# Mutating a minibinder against a Campylobacter redoxin family protein

The target was a redoxin family protein from Campylobacter.

Target sequence: MKFRFFLALFTAVLFLTGCGDDEDKKSSDTPTEANTTQPQSETEAVIQVDYTAPFTLQLSNGKILNMQKTKQGFRIDNNSTVTLFAFFTPWCDACAVQVSALNAAKQAYSGKLDIIGVMIGDASLDDAKNYASAHEVNYAIAYGEGTDFFTKALGGINEVPYMAIYDEKGEFSAQYFGLMPEEILMTELEKIF

Starting binder sequence: GKEKLIAEIILALVFYGPSFKQMVENFRKMLRELGLSEEEIEKLIEEAKEKVEEKKEENPGMSASKVYKEVLPEVIEKVKKALNQ

Predicted structure:
Amino acid sequence: MKFRFFLALFTAVLFLTGCGDDEDKKSSDTPTEANTTQPQSETEAVIQVDYTAPFTLQLSNGKILNMQKTKQGFRIDNNSTVTLFAFFTPWCDACAVQVSALNAAKQAYSGKLDIIGVMIGDASLDDAKNYASAHEVNYAIAYGEGTDFFTKALGGINEVPYMAIYDEKGEFSAQYFGLMPEEILMTELEKIF
Amino acid sequence: GKEKLIAEIILALVFYGPSFKQMVENFRKMLRELGLSEEEIEKLIEEAKEKVEEKKEENPGMSASKVYKEVLPEVIEKVKKALNQ
Repeated sequence: MKFRFFLALFTAVLFLTGCGDDEDKKSSDTPTEANTTQPQSETEAVIQVDYTAPFTLQLSNGKILNMQKTKQGFRIDNNSTVTLFAFFTPWCDACAVQVSALNAAKQAYSGKLDIIGVMIGDASLDDAKNYASAHEVNYAIAYGEGTDFFTKALGGINEVPYMAIYDEKGEFSAQYFGLMPEEILMTELEKIF
Repeated sequence: GKEKLIAEIILALVFYGPSFKQMVENFRKMLRELGLSEEEIEKLIEEAKEKVEEKKEENPGMSASKVYKEVLPEVIEKVKKALNQ
């Protein structure tokens, strides 16, 4: 009973924070349309990025992941497995500590769970490989421009470490803000599987 | 067990920055529900912080993940003592 309430409080807080940010995108679009019906020259063109457009994540293992935001989460081209995205920066100590719990989760749920680190920033393949070597990362790391698109499609990532989990259909399952101790992460994953 | 979970939370708090205020509050609440007083929580955090700093000084090139892994057993022992009082 206490342990379940304990974990529910964690999940509820993180879920509300993540979901709230998505609604602002729709509000922004409405006022702009009302005020700008008069055509203007190209010199006033505003570049608007459609974060519902398809995009790709380049992975450190040489694979490319095709993705697209949906109403319920993301379409993810990954053999219909549960996907955990772990967002981090290379200068985040708590993110480095998170690696061992993620490695353990990958081992425990081999064949059922796909873990992908998401290296925030303008990272190169070499940056991702060097990080994986220095911190003993046992999962693929997404890098490059697609990671920026992804974080913006999520409504922005203000703090790391951050995890988002999508089920086999790509539907949003859970999100977590901050360092997840291994025992807490494993308990949360048991609820999914 | 319970002691390992508490130790992992204590060490996680050592690595948190001040921008995680809500998560720090949630973790402290968890520790109280697991049987620790505020005084015990503060003492365990301070002791774990000292151990982390000692490990970093002994091994300047060691990653944060290795420091955490090597300090964790010592924090587990401290937690066991705190819960047995």

All structures and mutational effects described here were computed, not measured in experiments.

## F27Y

The starting binder served as the first reference. Its F27, in helix 2, rested against target F10, P181 and I184. No effect on affinity was predicted for F27Y. The tyrosine gained a hydrogen bond to the backbone of target L179, but both it and binder M23 lost contact with target F10, so gain and loss may have cancelled.

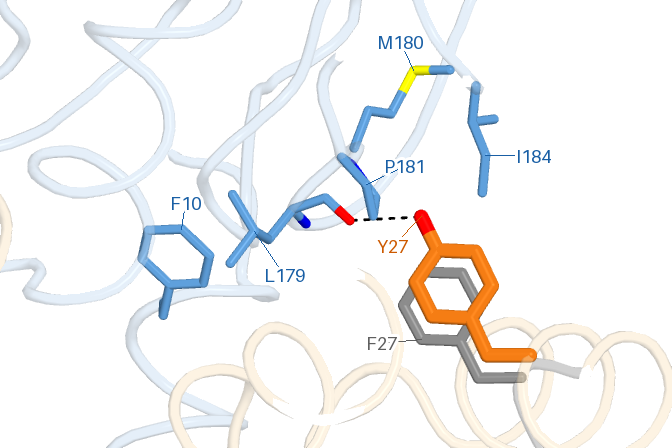
F27Y near target F10, L179, P181 and I184, with the old side chain gray, the new one orange and target residues blue. Dashes in these pictures mark polar contacts in a single prediction; the text counts only contacts that most of the models share.

## S65V

Binder S65, in helix 4, only grazed target A96, V97 and H135. The S65V variant was predicted to engage the target less strongly than the reference did. Valine did pack against A96 and V97, but its branched side chain may have been too bulky for this spot. Serine stayed.

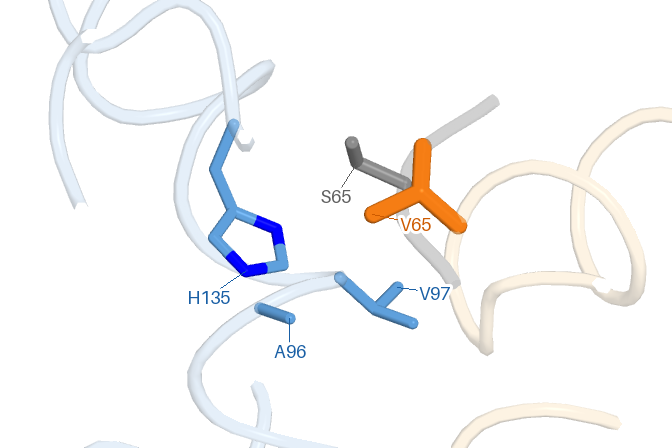
S65V beside target A96, V97 and H135.

## F20T/Y68N

Binder F20, in a loop, lay against target E159 and G178, while Y68 in binder helix 4 touched target V97. In terms of predicted binding, F20T/Y68N was a step backward from the reference. The asparagine still reached V97, but the threonine merely brushed E159. Losing aromatic surface was a plausible cause, although neither mutation could be blamed separately.

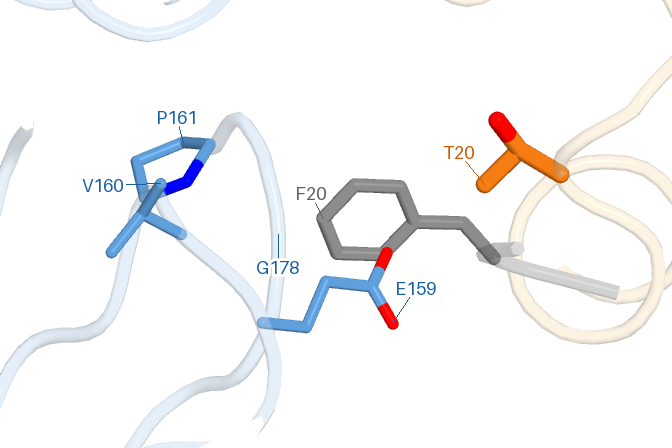
F20T with target E159, V160, P161 and G178.

## A64L

In helix 4, binder A64 sat against target D93. A64L left the modelled stability of the complex about the same. Leucine additionally reached target A96, and binder S65 and K69 picked up contacts with target S100. The contacts did not explain the lack of benefit, and alanine was retained.

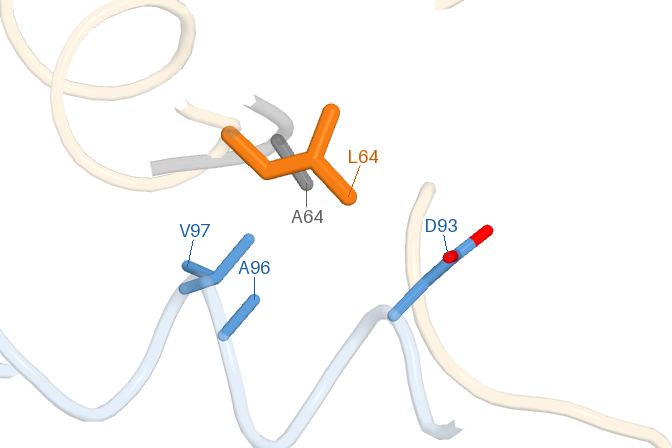
A64L next to target D93, A96 and V97.

## F15M/S65E

Binder F15, in helix 1, leaned on target V97, and binder S65 lay at the edge of target A96, V97 and H135. The predicted effect of F15M/S65E on affinity was severely detrimental. The variant could not be placed reliably on the target, leaving no contacts to interpret. A long, charged glutamate may have fitted poorly beside A96 and V97, but losing the phenylalanine could also have mattered.

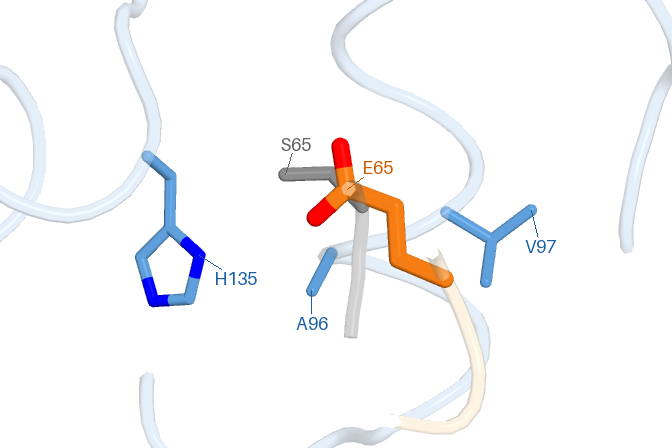
S65E with target A96, V97 and H135.

## Y16W/E33Q

Binder Y16, in helix 1, covered target G178 and L179 and hydrogen-bonded to the L179 backbone. Binder E33, in helix 2, scarcely reached target F6. The Y16W/E33Q variant was expected to engage the target about as strongly as the reference, which stayed in place. Tryptophan preserved the packing without the hydrogen bond, suggesting that the tyrosine's bond contributed little, and glutamine remained peripheral.

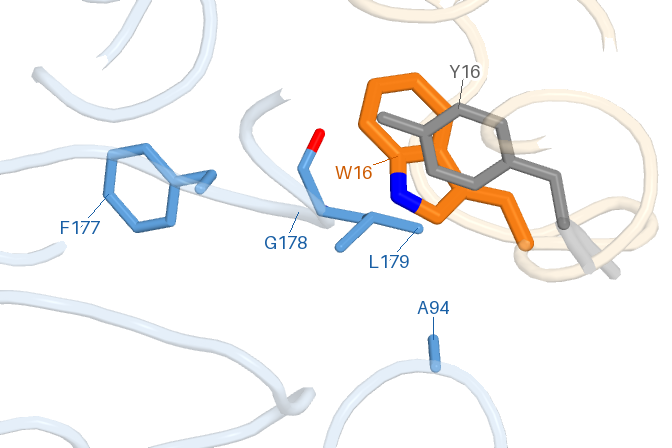
Y16W among target A94, F177, G178 and L179.

## Q22I

Binder Q22, in helix 2, made only glancing contact with target V13. For predicted binding, Q22I was neither a gain nor a loss. Isoleucine found no consistent partner on the target, so this position probably lay outside the working interface.

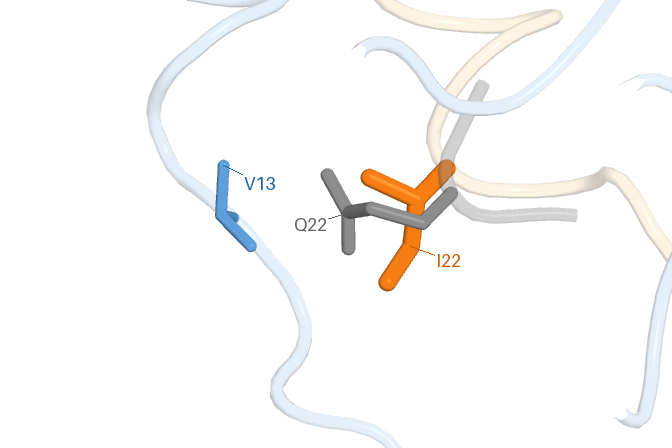
Q22I shown with target V13.

## M30Y

Further along helix 2, binder M30 touched target F6 and I184. The computed outcome of M30Y was a complex of similar stability. Tyrosine only skimmed target F3, while binder S19 gained contact with target E159. The methionine's packing thus seemed dispensable or offset, and the reference was unchanged.

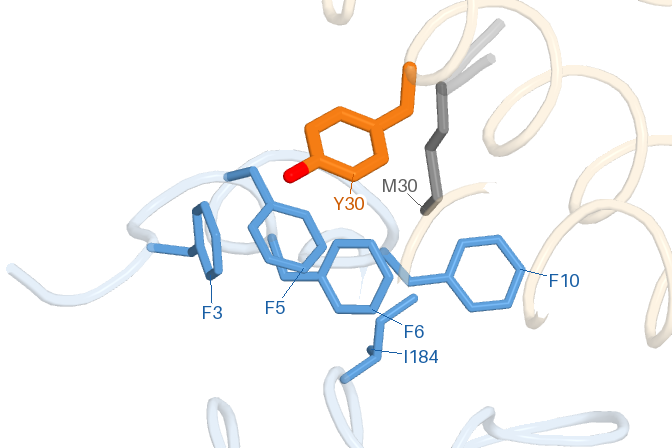
M30Y with target F3, F6, F10 and I184.

## E8Q

Binder E8, in helix 1, packed against target P181, with its negative charge close to that of target E182. The predicted effect of E8Q on affinity was beneficial. Glutamine formed hydrogen bonds to the backbone of target E182 and E183. The neutral amide probably relieved repulsion while keeping the length needed to reach that backbone. This variant became the reference.

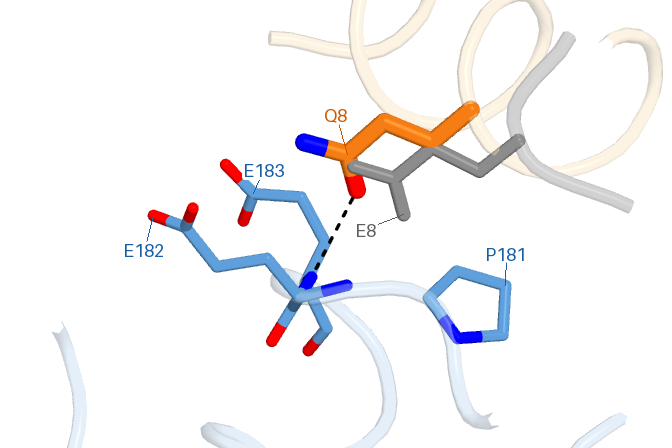
E8Q beside target P181, E182 and E183.

## Q8Y

Binder Q8, with its bonds to the backbone of target E182 and E183, was next replaced by tyrosine. The Q8Y variant was predicted to engage the target far less strongly than the reference did. The ring lay against target P181 and E183, but the hydrogen bonds were gone. Neutrality alone was apparently not enough here, and glutamine was kept.

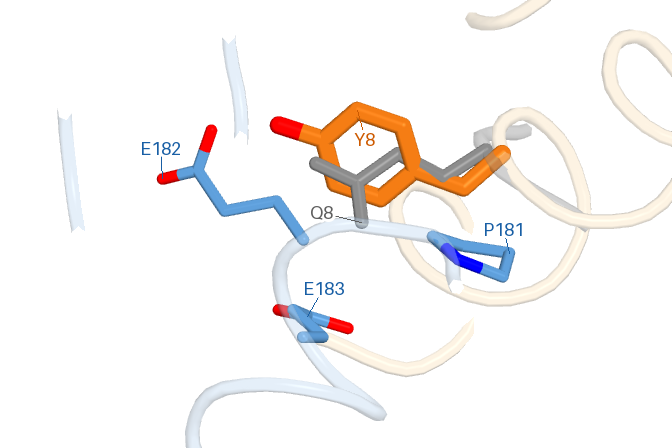
Q8Y beside target P181, E182 and E183.

## Y16S

Binder Y16 still rested on target G178 and L179, bonded to the L179 backbone. In terms of predicted binding, Y16S was an improvement over the reference. Serine also bonded to that backbone, and the binder shifted: its Q8 and A12 met target P181, and its F20 reached target P161. Some contacts were lost, including the bond from binder Q8 to target E182 and a salt bridge from binder K69 to target E136.

Since tryptophan had brought no gain here, a small side chain may have let the binder settle more snugly. Y16S was carried forward with E8Q.

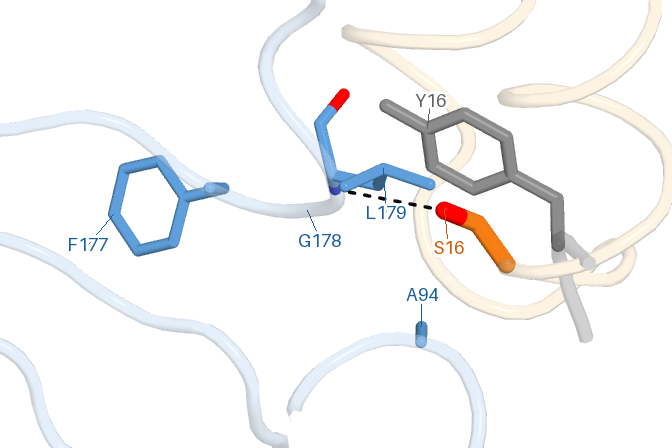
Y16S among target A94, F177, G178 and L179.

## F27Y/S65G

Binder F27 now touched target P181 and I184, while binder S65 brushed target A96 and V97. F27Y/S65G was predicted to stabilize the complex. Tyrosine kept the packing and added a hydrogen bond to the target L179 backbone, and glycine remained in light contact. Nearby, binder S63 hydrogen-bonded to target H135, and binder K69 regained its salt bridge with target E136.

F27Y alone had been neutral, hinting that glycine helped helix 4 seat itself, but that comparison used an earlier reference, so the credit remained uncertain. Both mutations entered the reference.

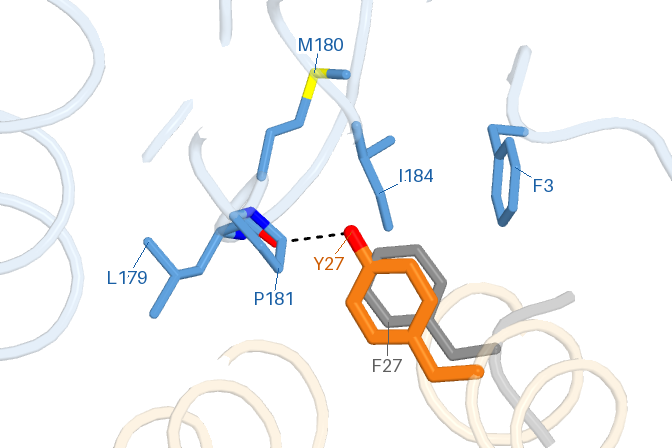
F27Y with target L179, M180, P181 and I184.

## L5F

Binder L5, early in helix 1, lay against target E183 and I184. No effect on affinity was expected from L5F. Phenylalanine held those contacts and reached target F3 and F6, but binder I9 lost its contact with I184, possibly an even trade. Leucine stayed.

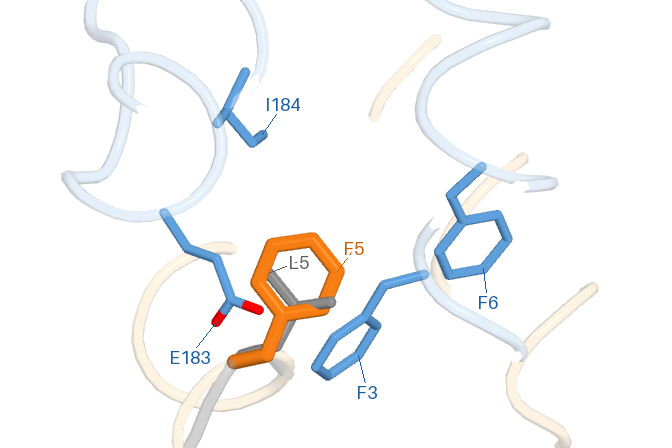
L5F near target F3, F6, E183 and I184, with the old binder superimposed on the new pose.

## L5R/I9S

Binder L5 and its helix 1 neighbor I9 both touched target I184, with L5 also meeting target E183. The L5R/I9S variant was predicted to engage the target about as strongly as the reference did. Arginine preserved the leucine's contacts, whereas serine largely withdrew. A new salt bridge from binder K4 to target E183 may have offset the lost links from binder K56 and S63 to target D93 and H135. The pair was not kept.

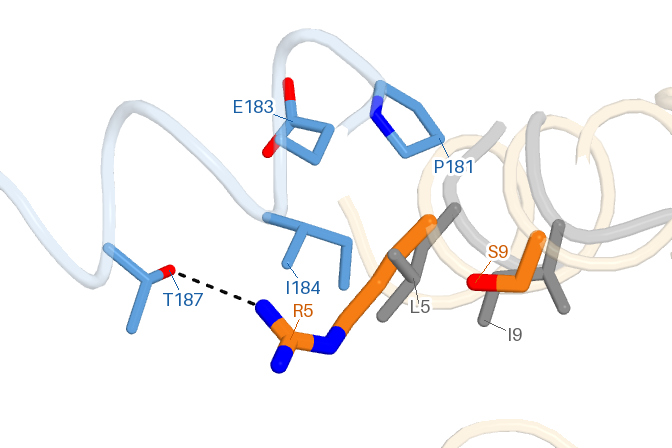
L5R/I9S with target P181, E183, I184 and T187.

## M23E

Binder M23, in helix 2, sat against target G178 and L179. In modelled binding, M23E was neither better nor worse than the reference. Glutamate lay against target F177 instead, and binder Q8 lost its packing with target P181. The position may have been exposed enough to tolerate a charge.

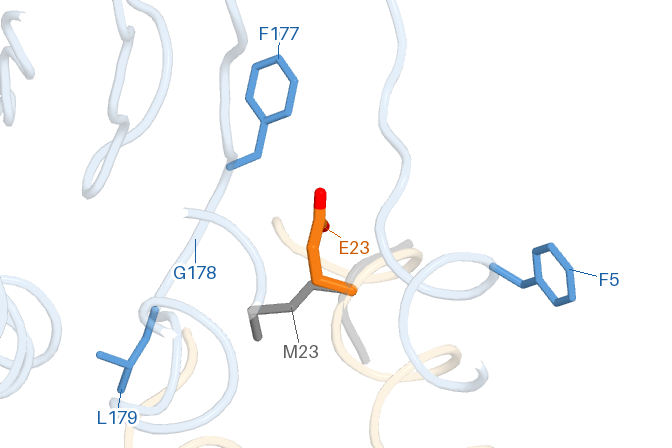
M23E near target F177, G178 and L179.

## K56M

Binder K56, in helix 3, formed a salt bridge with target D93. K56M left the predicted stability of the complex essentially unchanged. Methionine hardly reached D93, suggesting that the bridge was worth little, as is common for ion pairs exposed to water.

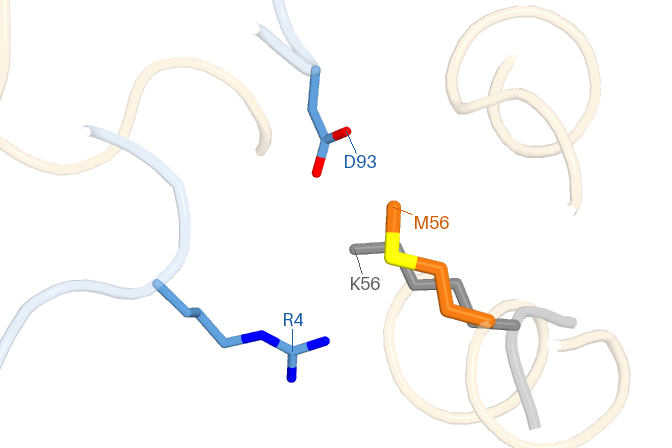
K56M with target R4 and D93.

## L5I/F20N

Binder L5 touched target E183 and I184, and binder F20 spread across target E159, V160, P161, F177 and G178. The computed effect of L5I/F20N on affinity was negligible. Isoleucine retained only E183, and asparagine made just faint contacts. The structure did not explain why so much packing could be given up, and the reference stood.

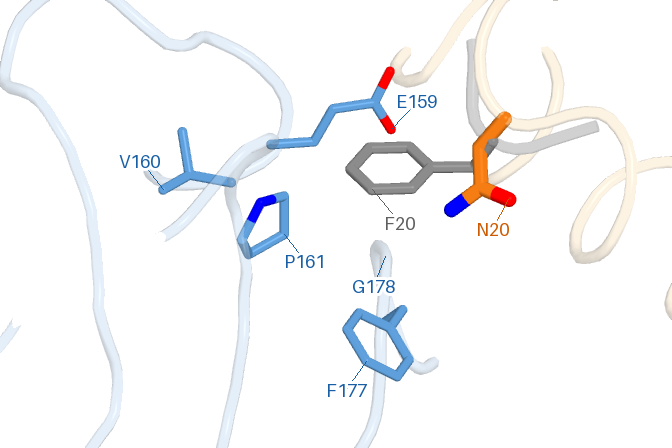
F20N among target E159, V160, P161, F177 and G178.

## The final design and what the target favors

The best design carried E8Q/Y16S/F27Y/S65G. It was predicted to bind far better than the starting binder, and its interface was modelled with confidence.

Final binder sequence: GKEKLIAQIILALVFSGPSFKQMVENYRKMLRELGLSEEEIEKLIEEAKEKVEEKKEENPGMSAGKVYKEVLPEVIEKVKKALNQ

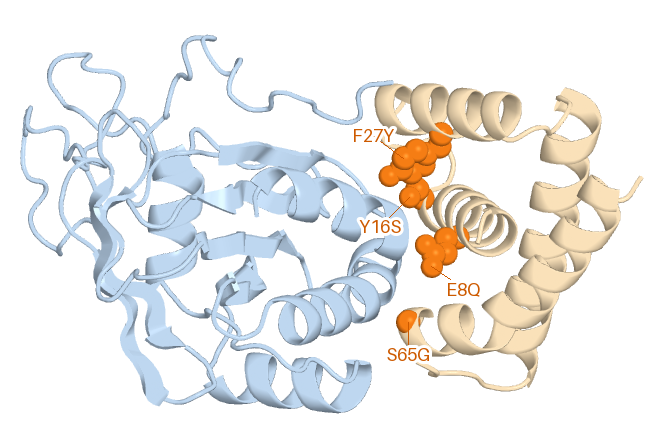
The final complex, with the target pale blue, the binder pale orange and side chains that differ from the start as orange spheres.

The predictions favored a binder that followed target G178 to I184 with both backbone hydrogen bonds and hydrophobic packing. On the binder, that meant a neutral amide at position 8, a small serine at 16 and an aromatic ring at 27, where tyrosine could also bond to target L179. Binder L5, I9, A12, M23 and M30 supplied the surrounding packing, although the substitutions tried among them were tolerated.

At a second patch, around target D93 and V97, the favored binder kept aromatic F15 and Y68 and had glycine at 65, though each of these preferences rested on paired mutations. Its polar S63 and positive K69 met target H135 and E136.

The predictions argued against a negative charge or a bulky ring at binder position 8, against enlarging position 65, and against removing the rings at 20 and 68 together. Extra contacts alone, as with A64L or L5F, brought no predicted gain in binding.